# Fitting a nanobody to a DUF1922 protein

This site on the DUF1922 domain-containing protein from Methanogenium mixes aromatic and aliphatic side chains with charged groups and polar backbone. A binder must cover the greasy surfaces while replacing the hydrogen bonds that nearby polar groups would otherwise make with water.

Target sequence: MYIIVRCESCGTFTYIDRFQNWKLCPVCGETMQKSSVRKYLEVENHHDADAVVVELERYLHQNKRTDLTPDETRKLRAEYARRVSSDIH

Starting nanobody: QVQLVESGGGLVQAGGSLRLSCAASGFTDNNYAVYWYRQAPGKEREWVAAINIGKGIIEYADSVKGRFTISRDNAKNTVYLQMNSLKPEDTAVYYCYVDYRGHYWGQGTQVTVSA

Structure prediction before any mutation:
Amino acid sequence: MYIIVRCESCGTFTYIDRFQNWKLCPVCGETMQKSSVRKYLEVENHHDADAVVVELERYLHQNKRTDLTPDETRKLRAEYARRVSSDIH
Amino acid sequence: QVQLVESGGGLVQAGGSLRLSCAASGFTDNNYAVYWYRQAPGKEREWVAAINIGKGIIEYADSVKGRFTISRDNAKNTVYLQMNSLKPEDTAVYYCYVDYRGHYWGQGTQVTVSA
């Protein structure tokens, strides 16, 4: 299980393992604390985590925006939950 | 280019010890951490331990705390995982991992702990 997060210092999207308490930002090297870092989505595996990070960065870049709205974050979570449920079989 | 190579795996009896090595190259600074993961057959990869190379800050998964020790030798660009009091449930392929402007995994090293 991985948690999609955003570095508070440089704004990059990345992910942290749900059992880790910290991870270094892969871009700026600042320590991200799981307890305080902004969380977007929990995903089952690192393939999903890689894909979601790419999609989020592409979406924000193409629309010249800096972040998701709360509504967009809720929709992201609901969409992923539907994908996981439909993939059971 | 970042490259990671694990070594030191093998077969040991329960209660035994092994030391794994992760030789790391291709970094331009010390602003990275090395993470150890393991994967048993039919299971997802599981985080084991981490060391911040620049600051020496260390963390362990609860399942290995007190039994495993992570360390580094910066002169050799190598991170070690000392595994003591090994149990059959520690049997897995062990990987070192770095997230440094990209995801880098080693090839893995097999650890087998027999009862």

All structures and outcomes here are computed predictions, unconfirmed by experiment. Numbering runs sequentially along each chain and follows no antibody scheme. Mutations are always in the binder, and each design is compared with the template, the best design so far.

## The CDR loops along target Gln20 to Pro26

Q: Is Ile57Leu/Arg101Gly good or bad for predicted binding?

A: Bad. In CDR2, Leu57 rests against target Trp22 as isoleucine does, and in CDR3, Gly101 keeps the backbone hydrogen bond to target Pro26. These contacts do not explain the decline, though glycine may loosen the loop.

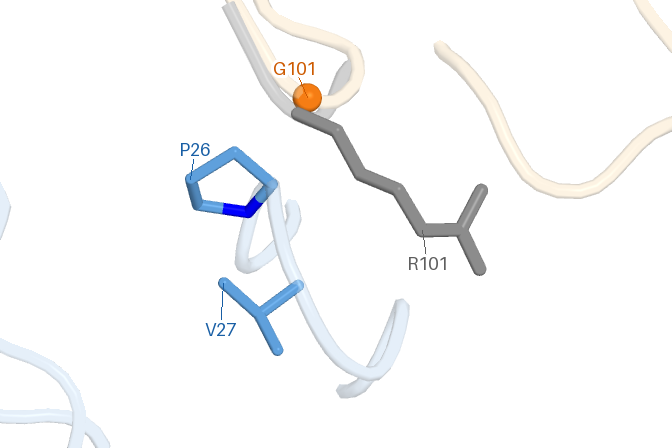
Arg101Gly beside target Pro26 and Val27, with the old side chain in gray, the new residue in orange and target residues in blue. In every panel, a dashed line is a polar contact in that particular model; only those that persist from model to model count as bonds in the text.

Q: What does Tyr35Phe/Glu59Arg do to binding?

A: Predicted binding is greatly reduced, and no reliable binding position emerges. In the template, binder Tyr35 lies against target Gln20 and Lys23 and hydrogen-bonds to the Leu24 backbone, while binder Glu59 hydrogen-bonds to target Asn21 and Trp22. Phenylalanine lacks the hydroxyl, and arginine replaces an acceptor with a donor, so either could be responsible.

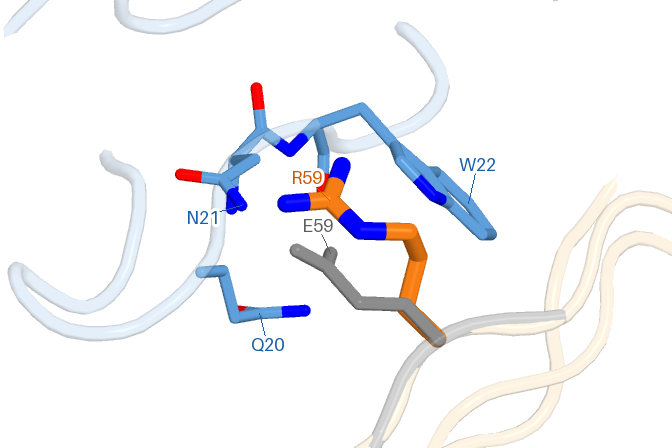
Glu59Arg laid onto the template's pose, with target Gln20, Asn21 and Trp22.

Q: Claim: Tyr35Thr/Tyr97Phe/Asp99Asn/Tyr100Arg is a better predicted binder than the template. Agree or disagree?

A: Disagree; it is predicted to bind far worse, and its placement is uncertain. Threonine is probably too short to reach the target Leu24 backbone, and neutral Asn99 cannot keep aspartate's salt bridge to target Lys23. Binder Tyr97 and Tyr100 only graze the target in the template.

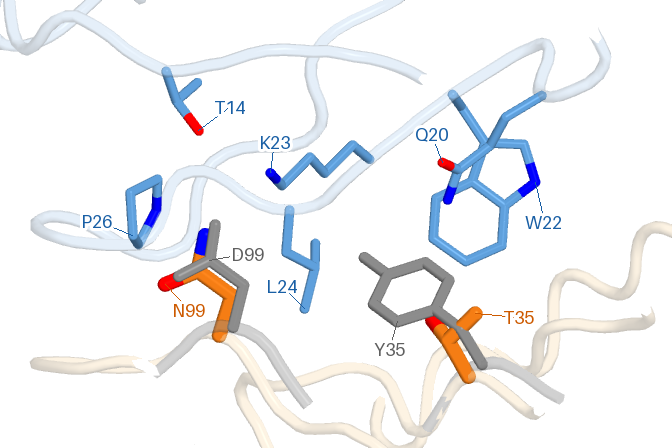
Asp99Asn and Tyr35Thr, with target Gln20, Lys23, Leu24 and Pro26.

Q: Good or bad for binding: Ala33Val/Asn52Leu/Glu59Thr/His103Asn?

A: Very bad in the prediction, and the nanobody sits differently. Binder residues 33 and 52 both leave target Trp22, and Thr59 lacks glutamate's hydrogen bonds. Binder residue 103 trades target Tyr15 and Asp50 for Tyr2 and Asp17. Its new bonds apparently cannot make up for the lost arrangement.

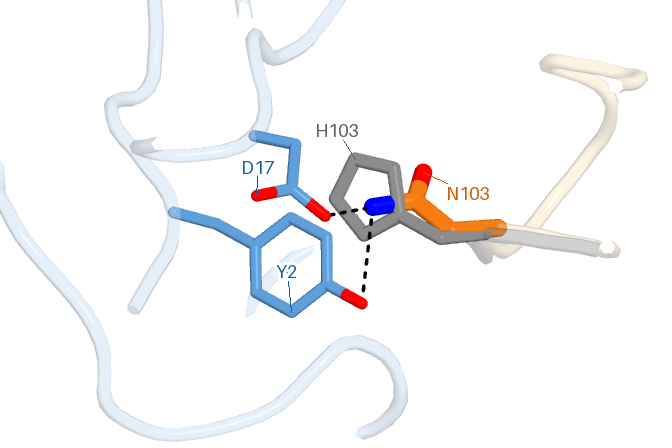
His103Asn near target Tyr2 and Asp17, with the old binder laid onto the new pose.

Q: How does Glu59Ile/Tyr97Glu/Asp99Val/Arg101Met affect binding?

A: Computed binding drops sharply, with no dependable model of the complex. Isoleucine cannot hydrogen-bond through its side chain to target Asn21 and Trp22, and valine cannot pair with the charge of target Lys23. Binder position 97 also swaps a ring for an acid, so the cause cannot be singled out.

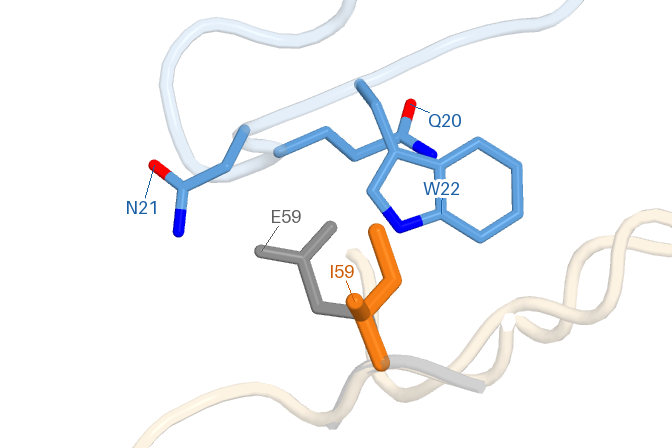
Glu59Ile superimposed on the template's pose, beside target Gln20, Asn21 and Trp22.

Q: Claim: Ala33Met/Tyr35Gly/Tyr97Pro/Arg101Gln improves predicted binding. Agree or disagree?

A: Disagree; it fares far worse and finds no convincing placement. Methionine may crowd target Trp22 and Leu24, where the small binder Ala33 fits. Glycine removes the whole side chain of binder Tyr35, and proline may distort the base of CDR3.

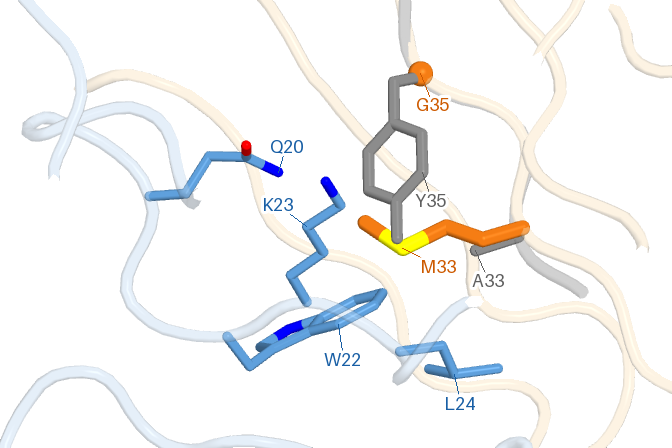
Ala33Met and Tyr35Gly laid onto the template's pose, with target Gln20, Trp22, Lys23 and Leu24.

Q: Is Asn31Phe/Tyr32Ser/Ala33Gly/Tyr97Ser good or bad for predicted binding?

A: Very bad. None of the new residues keeps a steady hold on the target, although only binder Ala33 makes more than light contact beforehand. The nanobody shifts, breaking the hydrogen bonds from binder Tyr37 to target Asp17 and from binder Glu59 to the target Asn21 backbone. The replaced residues may help position their neighbors.

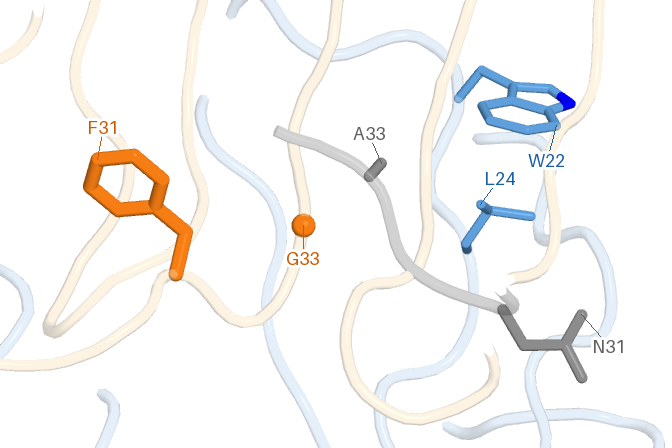
Ala33Gly and Asn31Phe, with target Trp22 and Leu24.

## CDR2 at target Trp22 and CDR3 at Lys23 to Val27

Q: What is the binding consequence of Asn52Asp/Ile58Thr?

A: Predicted binding is enhanced, and this design replaces the starting nanobody as the template. Binder Asp52, shaped much like asparagine, stays against target Trp22 and Leu24, while residue 58 still only brushes Trp22. The benefit may be indirect: binder Lys55 gains a hydrogen bond to target Thr31, and binder Glu59 now meets target Gln20.

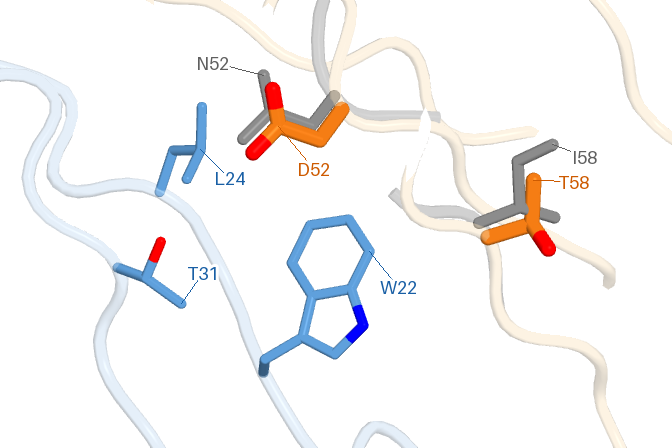
Asn52Asp and Ile58Thr, with target Trp22, Leu24 and Thr31.

Q: Claim: Ile57Lys/Asp99Ala/Tyr100Arg/Arg101Leu is a better predicted binder than the template. Agree or disagree?

A: Agree; it is predicted to bind better and becomes the template. Binder Arg100 takes over the hydrogen bond from Arg101 to the target Val27 backbone. Binder Leu101 adds nonpolar contact with that valine while keeping the backbone bond to target Pro26, and Lys57 still lies against target Trp22.

Ala99 gives up the salt bridge to target Lys23, but binder Tyr97 now hydrogen-bonds to that lysine, and binder Tyr37 settles against target Tyr2 and Asp17. Together these gains seem to outweigh losing the previous design's added contacts and the contact of binder Asp52 with target Leu24.

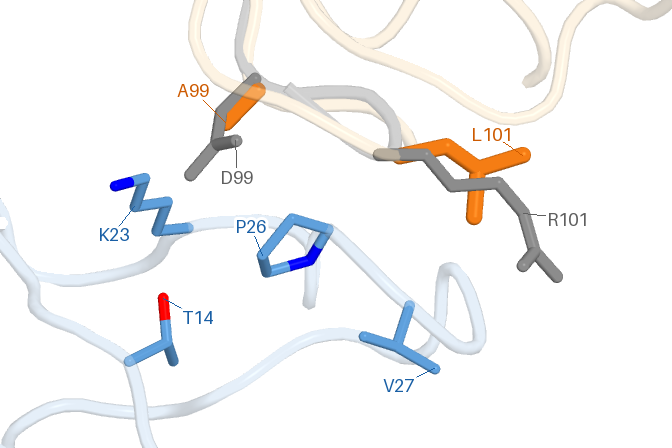
Asp99Ala and Arg101Leu, with target Thr14, Lys23, Pro26 and Val27.

Q: Good or bad for binding: Thr58Arg/Tyr97Phe?

A: Very bad, by prediction. Without its hydroxyl, binder residue 97 loses both its hydrogen bond and its packing with target Lys23. Binder Tyr37 also lets go of target Asp17, although His103 gains a bond to target Asp50. Arg58 stays peripheral, which points toward the missing hydroxyl without proving it responsible.

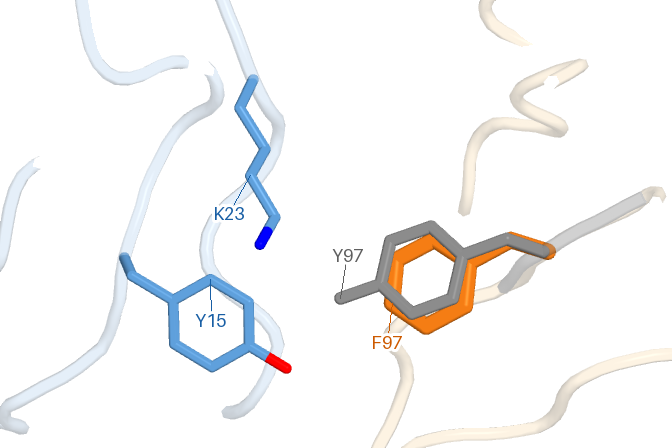
Tyr97Phe beside target Tyr15 and Lys23.

Q: What does Tyr35Glu/Lys57Trp/Ala99Gln/Leu101Ile do to binding?

A: Modelled binding is much reduced, and the binding position is unresolved. Glutamate puts a charge where the ring of binder Tyr35 meets target Gln20 and Lys23, a plausible cause. Added bulk at binder positions 57 and 99, or altered branching beside target Val27, could contribute.

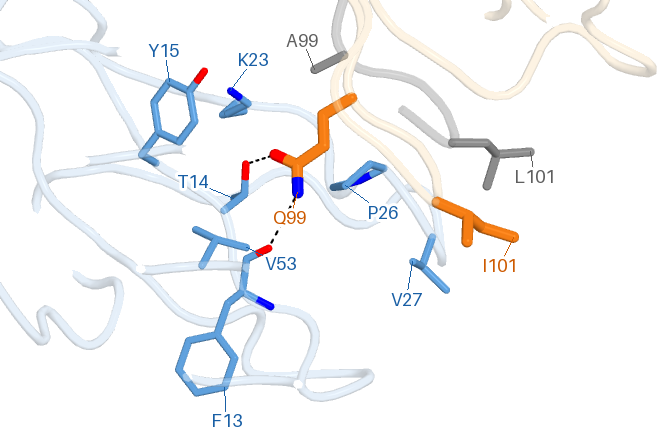
Ala99Gln and Leu101Ile, with target residues including Tyr15, Lys23, Pro26 and Val27.

## CDR3 between target Tyr15 and the Val27 loop

Q: Claim: Lys57Ile/His103Glu improves predicted binding. Agree or disagree?

A: Disagree; it comes out far worse. Binder Glu103 keeps a hydrogen bond to target Tyr15 but loses histidine's packing there, and its negative charge probably repels nearby target Asp50. Ile57 still touches target Trp22. Elsewhere, binder Tyr35 parts from target Gln20, and binder Tyr37 from target Asp17.

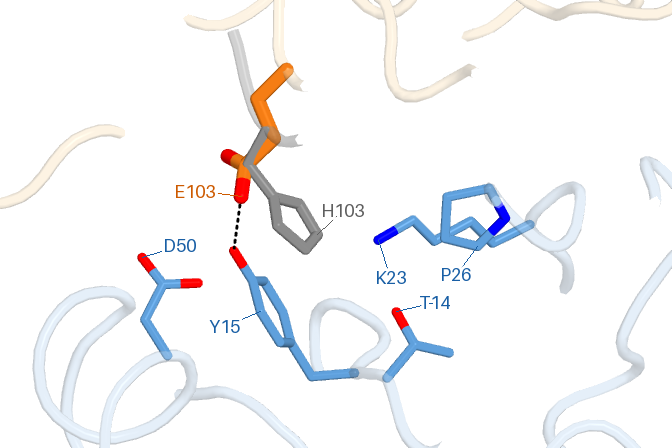
His103Glu, with target residues including Tyr15, Lys23 and Asp50.

Q: Is Asp52Phe/Lys57Ile/Ala99Glu/Arg100Tyr good or bad for predicted binding?

A: Very bad, with no trustworthy placement. The binder loses the arginine that bonds to the target Val27 backbone, and phenylalanine may be too bulky beside target Trp22. Binder Ile57 and Tyr100 both occur in the starting nanobody, so suspicion falls more on Phe52 or Glu99.

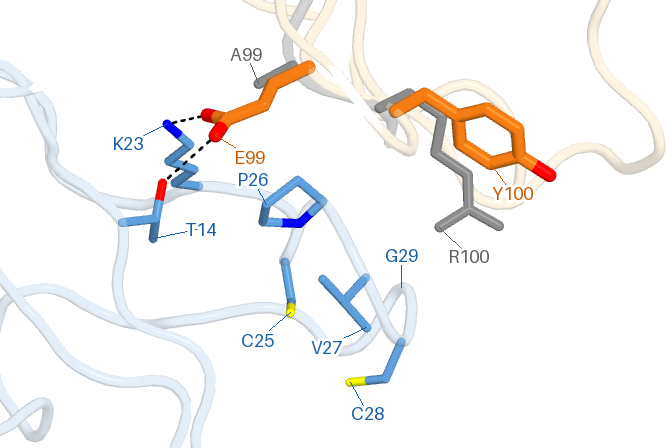
Ala99Glu and Arg100Tyr, with target Lys23 and the stretch from Cys25 to Gly29.

Q: How does Asn30Asp/Lys57Ile/Leu101Arg/His103Ser affect binding?

A: Predicted binding is reduced. Binder Arg101 keeps the backbone bond to target Pro26 but loses leucine's packing against Val27. Ser103 no longer holds target Tyr15, and binder Tyr37 leaves target Tyr2 and Asp17. New contacts from binder Asn31 and Arg100 to target Gly29 apparently do not compensate. Contacts at binder positions 30 and 57 are unchanged.

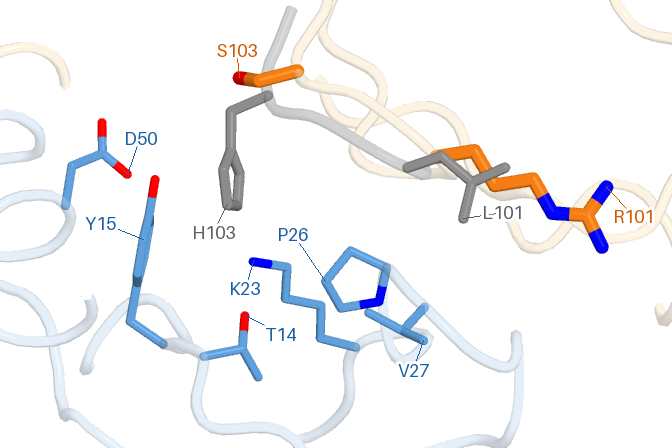
His103Ser and Leu101Arg, with target Tyr15, Pro26, Val27 and Asp50.

## Around the target's Trp22 to Leu24 strand

Q: Claim: Tyr35Phe/Arg100Lys is a better predicted binder than the template. Agree or disagree?

A: Disagree; it is expected to bind far worse and cannot be placed reliably. Both mutations look conservative, yet each alters a group that bonds to target backbone: the tyrosine hydroxyl at target Leu24 and the arginine guanidinium at target Val27. Keeping only the ring and the charge seems insufficient.

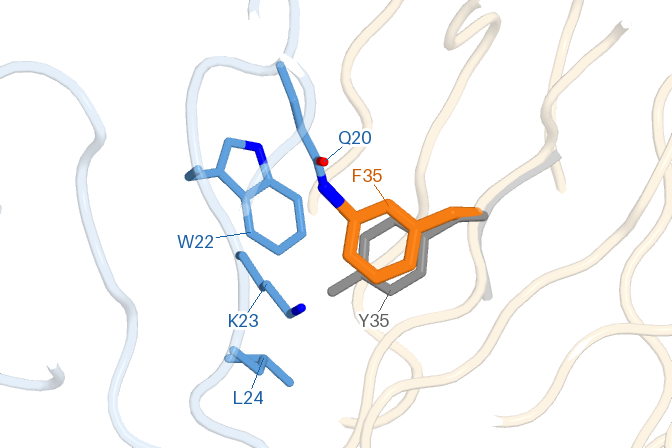
Tyr35Phe, with target Gln20, Trp22, Lys23 and Leu24.

Q: Good or bad for binding: Ile51Met/Thr58Tyr?

A: Very bad in the prediction. Both positions only skim target Trp22 before and after, so their own contacts explain little. Binder Asp52 regains target Leu24, but binder Ala33, Tyr37 and Tyr97 lose their packing with target Trp22, Tyr2 and Lys23, respectively. A change in CDR2 shape may spread across the interface.

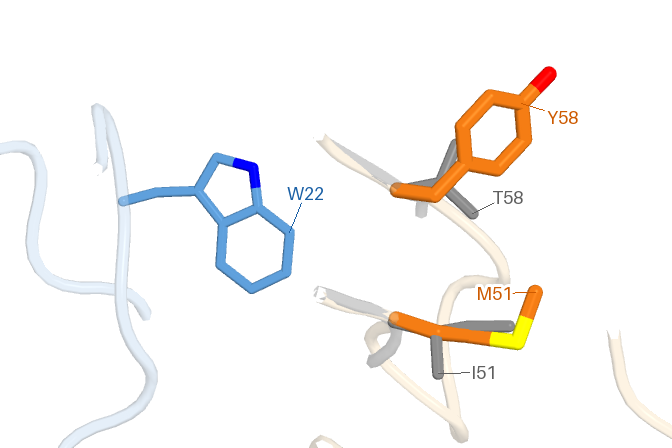
Ile51Met and Thr58Tyr beside target Trp22.

Q: What is the binding consequence of Tyr35Gln/Asp52Ile/Glu59Phe/Leu101Ile?

A: Computed binding is greatly reduced, leaving the orientation uncertain. Phenylalanine cannot reproduce the side-chain hydrogen bonds of binder Glu59 to target Asn21 and Trp22, and glutamine lacks the ring that rests on target Gln20 and Lys23. Both are plausible causes, though neither is separated from the isoleucine mutations.

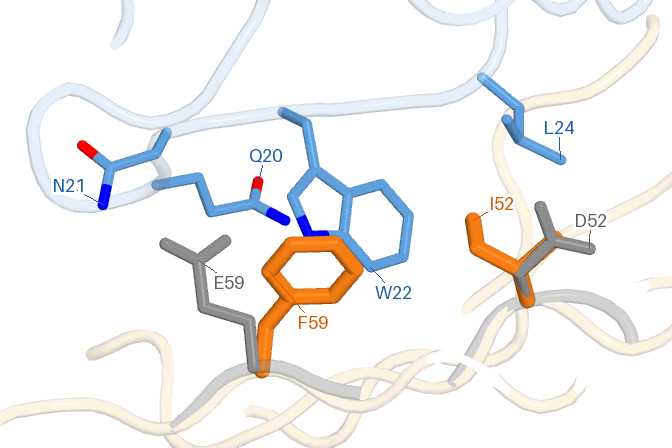
Glu59Phe and Asp52Ile laid onto the template's pose, with target Gln20, Asn21, Trp22 and Leu24.

## The whole interface

The best design overall carries Asn52Asp/Ile57Lys/Ile58Thr/Asp99Ala/Tyr100Arg/Arg101Leu. It is predicted to bind better than the starting nanobody, and its interface is modelled with confidence.

Final sequence: QVQLVESGGGLVQAGGSLRLSCAASGFTDNNYAVYWYRQAPGKEREWVAAIDIGKGKTEYADSVKGRFTISRDNAKNTVYLQMNSLKPEDTAVYYCYVARLGHYWGQGTQVTVSA

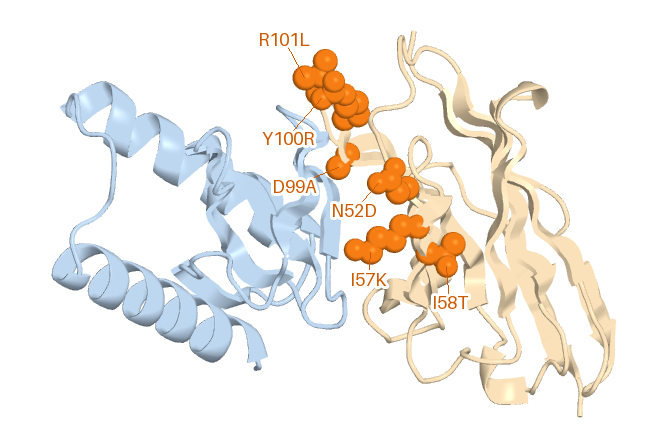
The final complex, with the target in pale blue, the binder in pale orange and side chains that differ from the start as orange spheres.

The predictions favor a binder that surrounds target Trp22 and satisfies the polar groups nearby. On the binder, that means small alanines at 33 and 50, a compact aspartate at 52, a side chain such as lysine lying against the ring at 57, and glutamate at 59 to accept hydrogen bonds from target Asn21 and Trp22.

They also favor rings that can hydrogen-bond. Binder Tyr35 meets the target Leu24 backbone, framework Tyr37 meets target Asp17, Tyr97 meets target Lys23, and His103 meets target Tyr15. At target Pro26 and Val27, the preferred pairing is a donor, Arg100, beside a nonpolar Leu101, with a small Ala99 alongside, although these arrive together and share the credit with Lys57. Framework Trp47 covers target Phe19, while framework Arg45 and Trp105 cover target His46; these contacts are untested by mutation.

The predictions disfavor every design that replaces binder Ala33, Tyr35, Glu59, Tyr97 or His103, though always in company with other mutations. They suggest avoiding an acid near target Asp50, large residues at binder positions 52 and 58, and mild-looking swaps that remove a bonding hydroxyl or disturb the link from binder Tyr37 to target Asp17.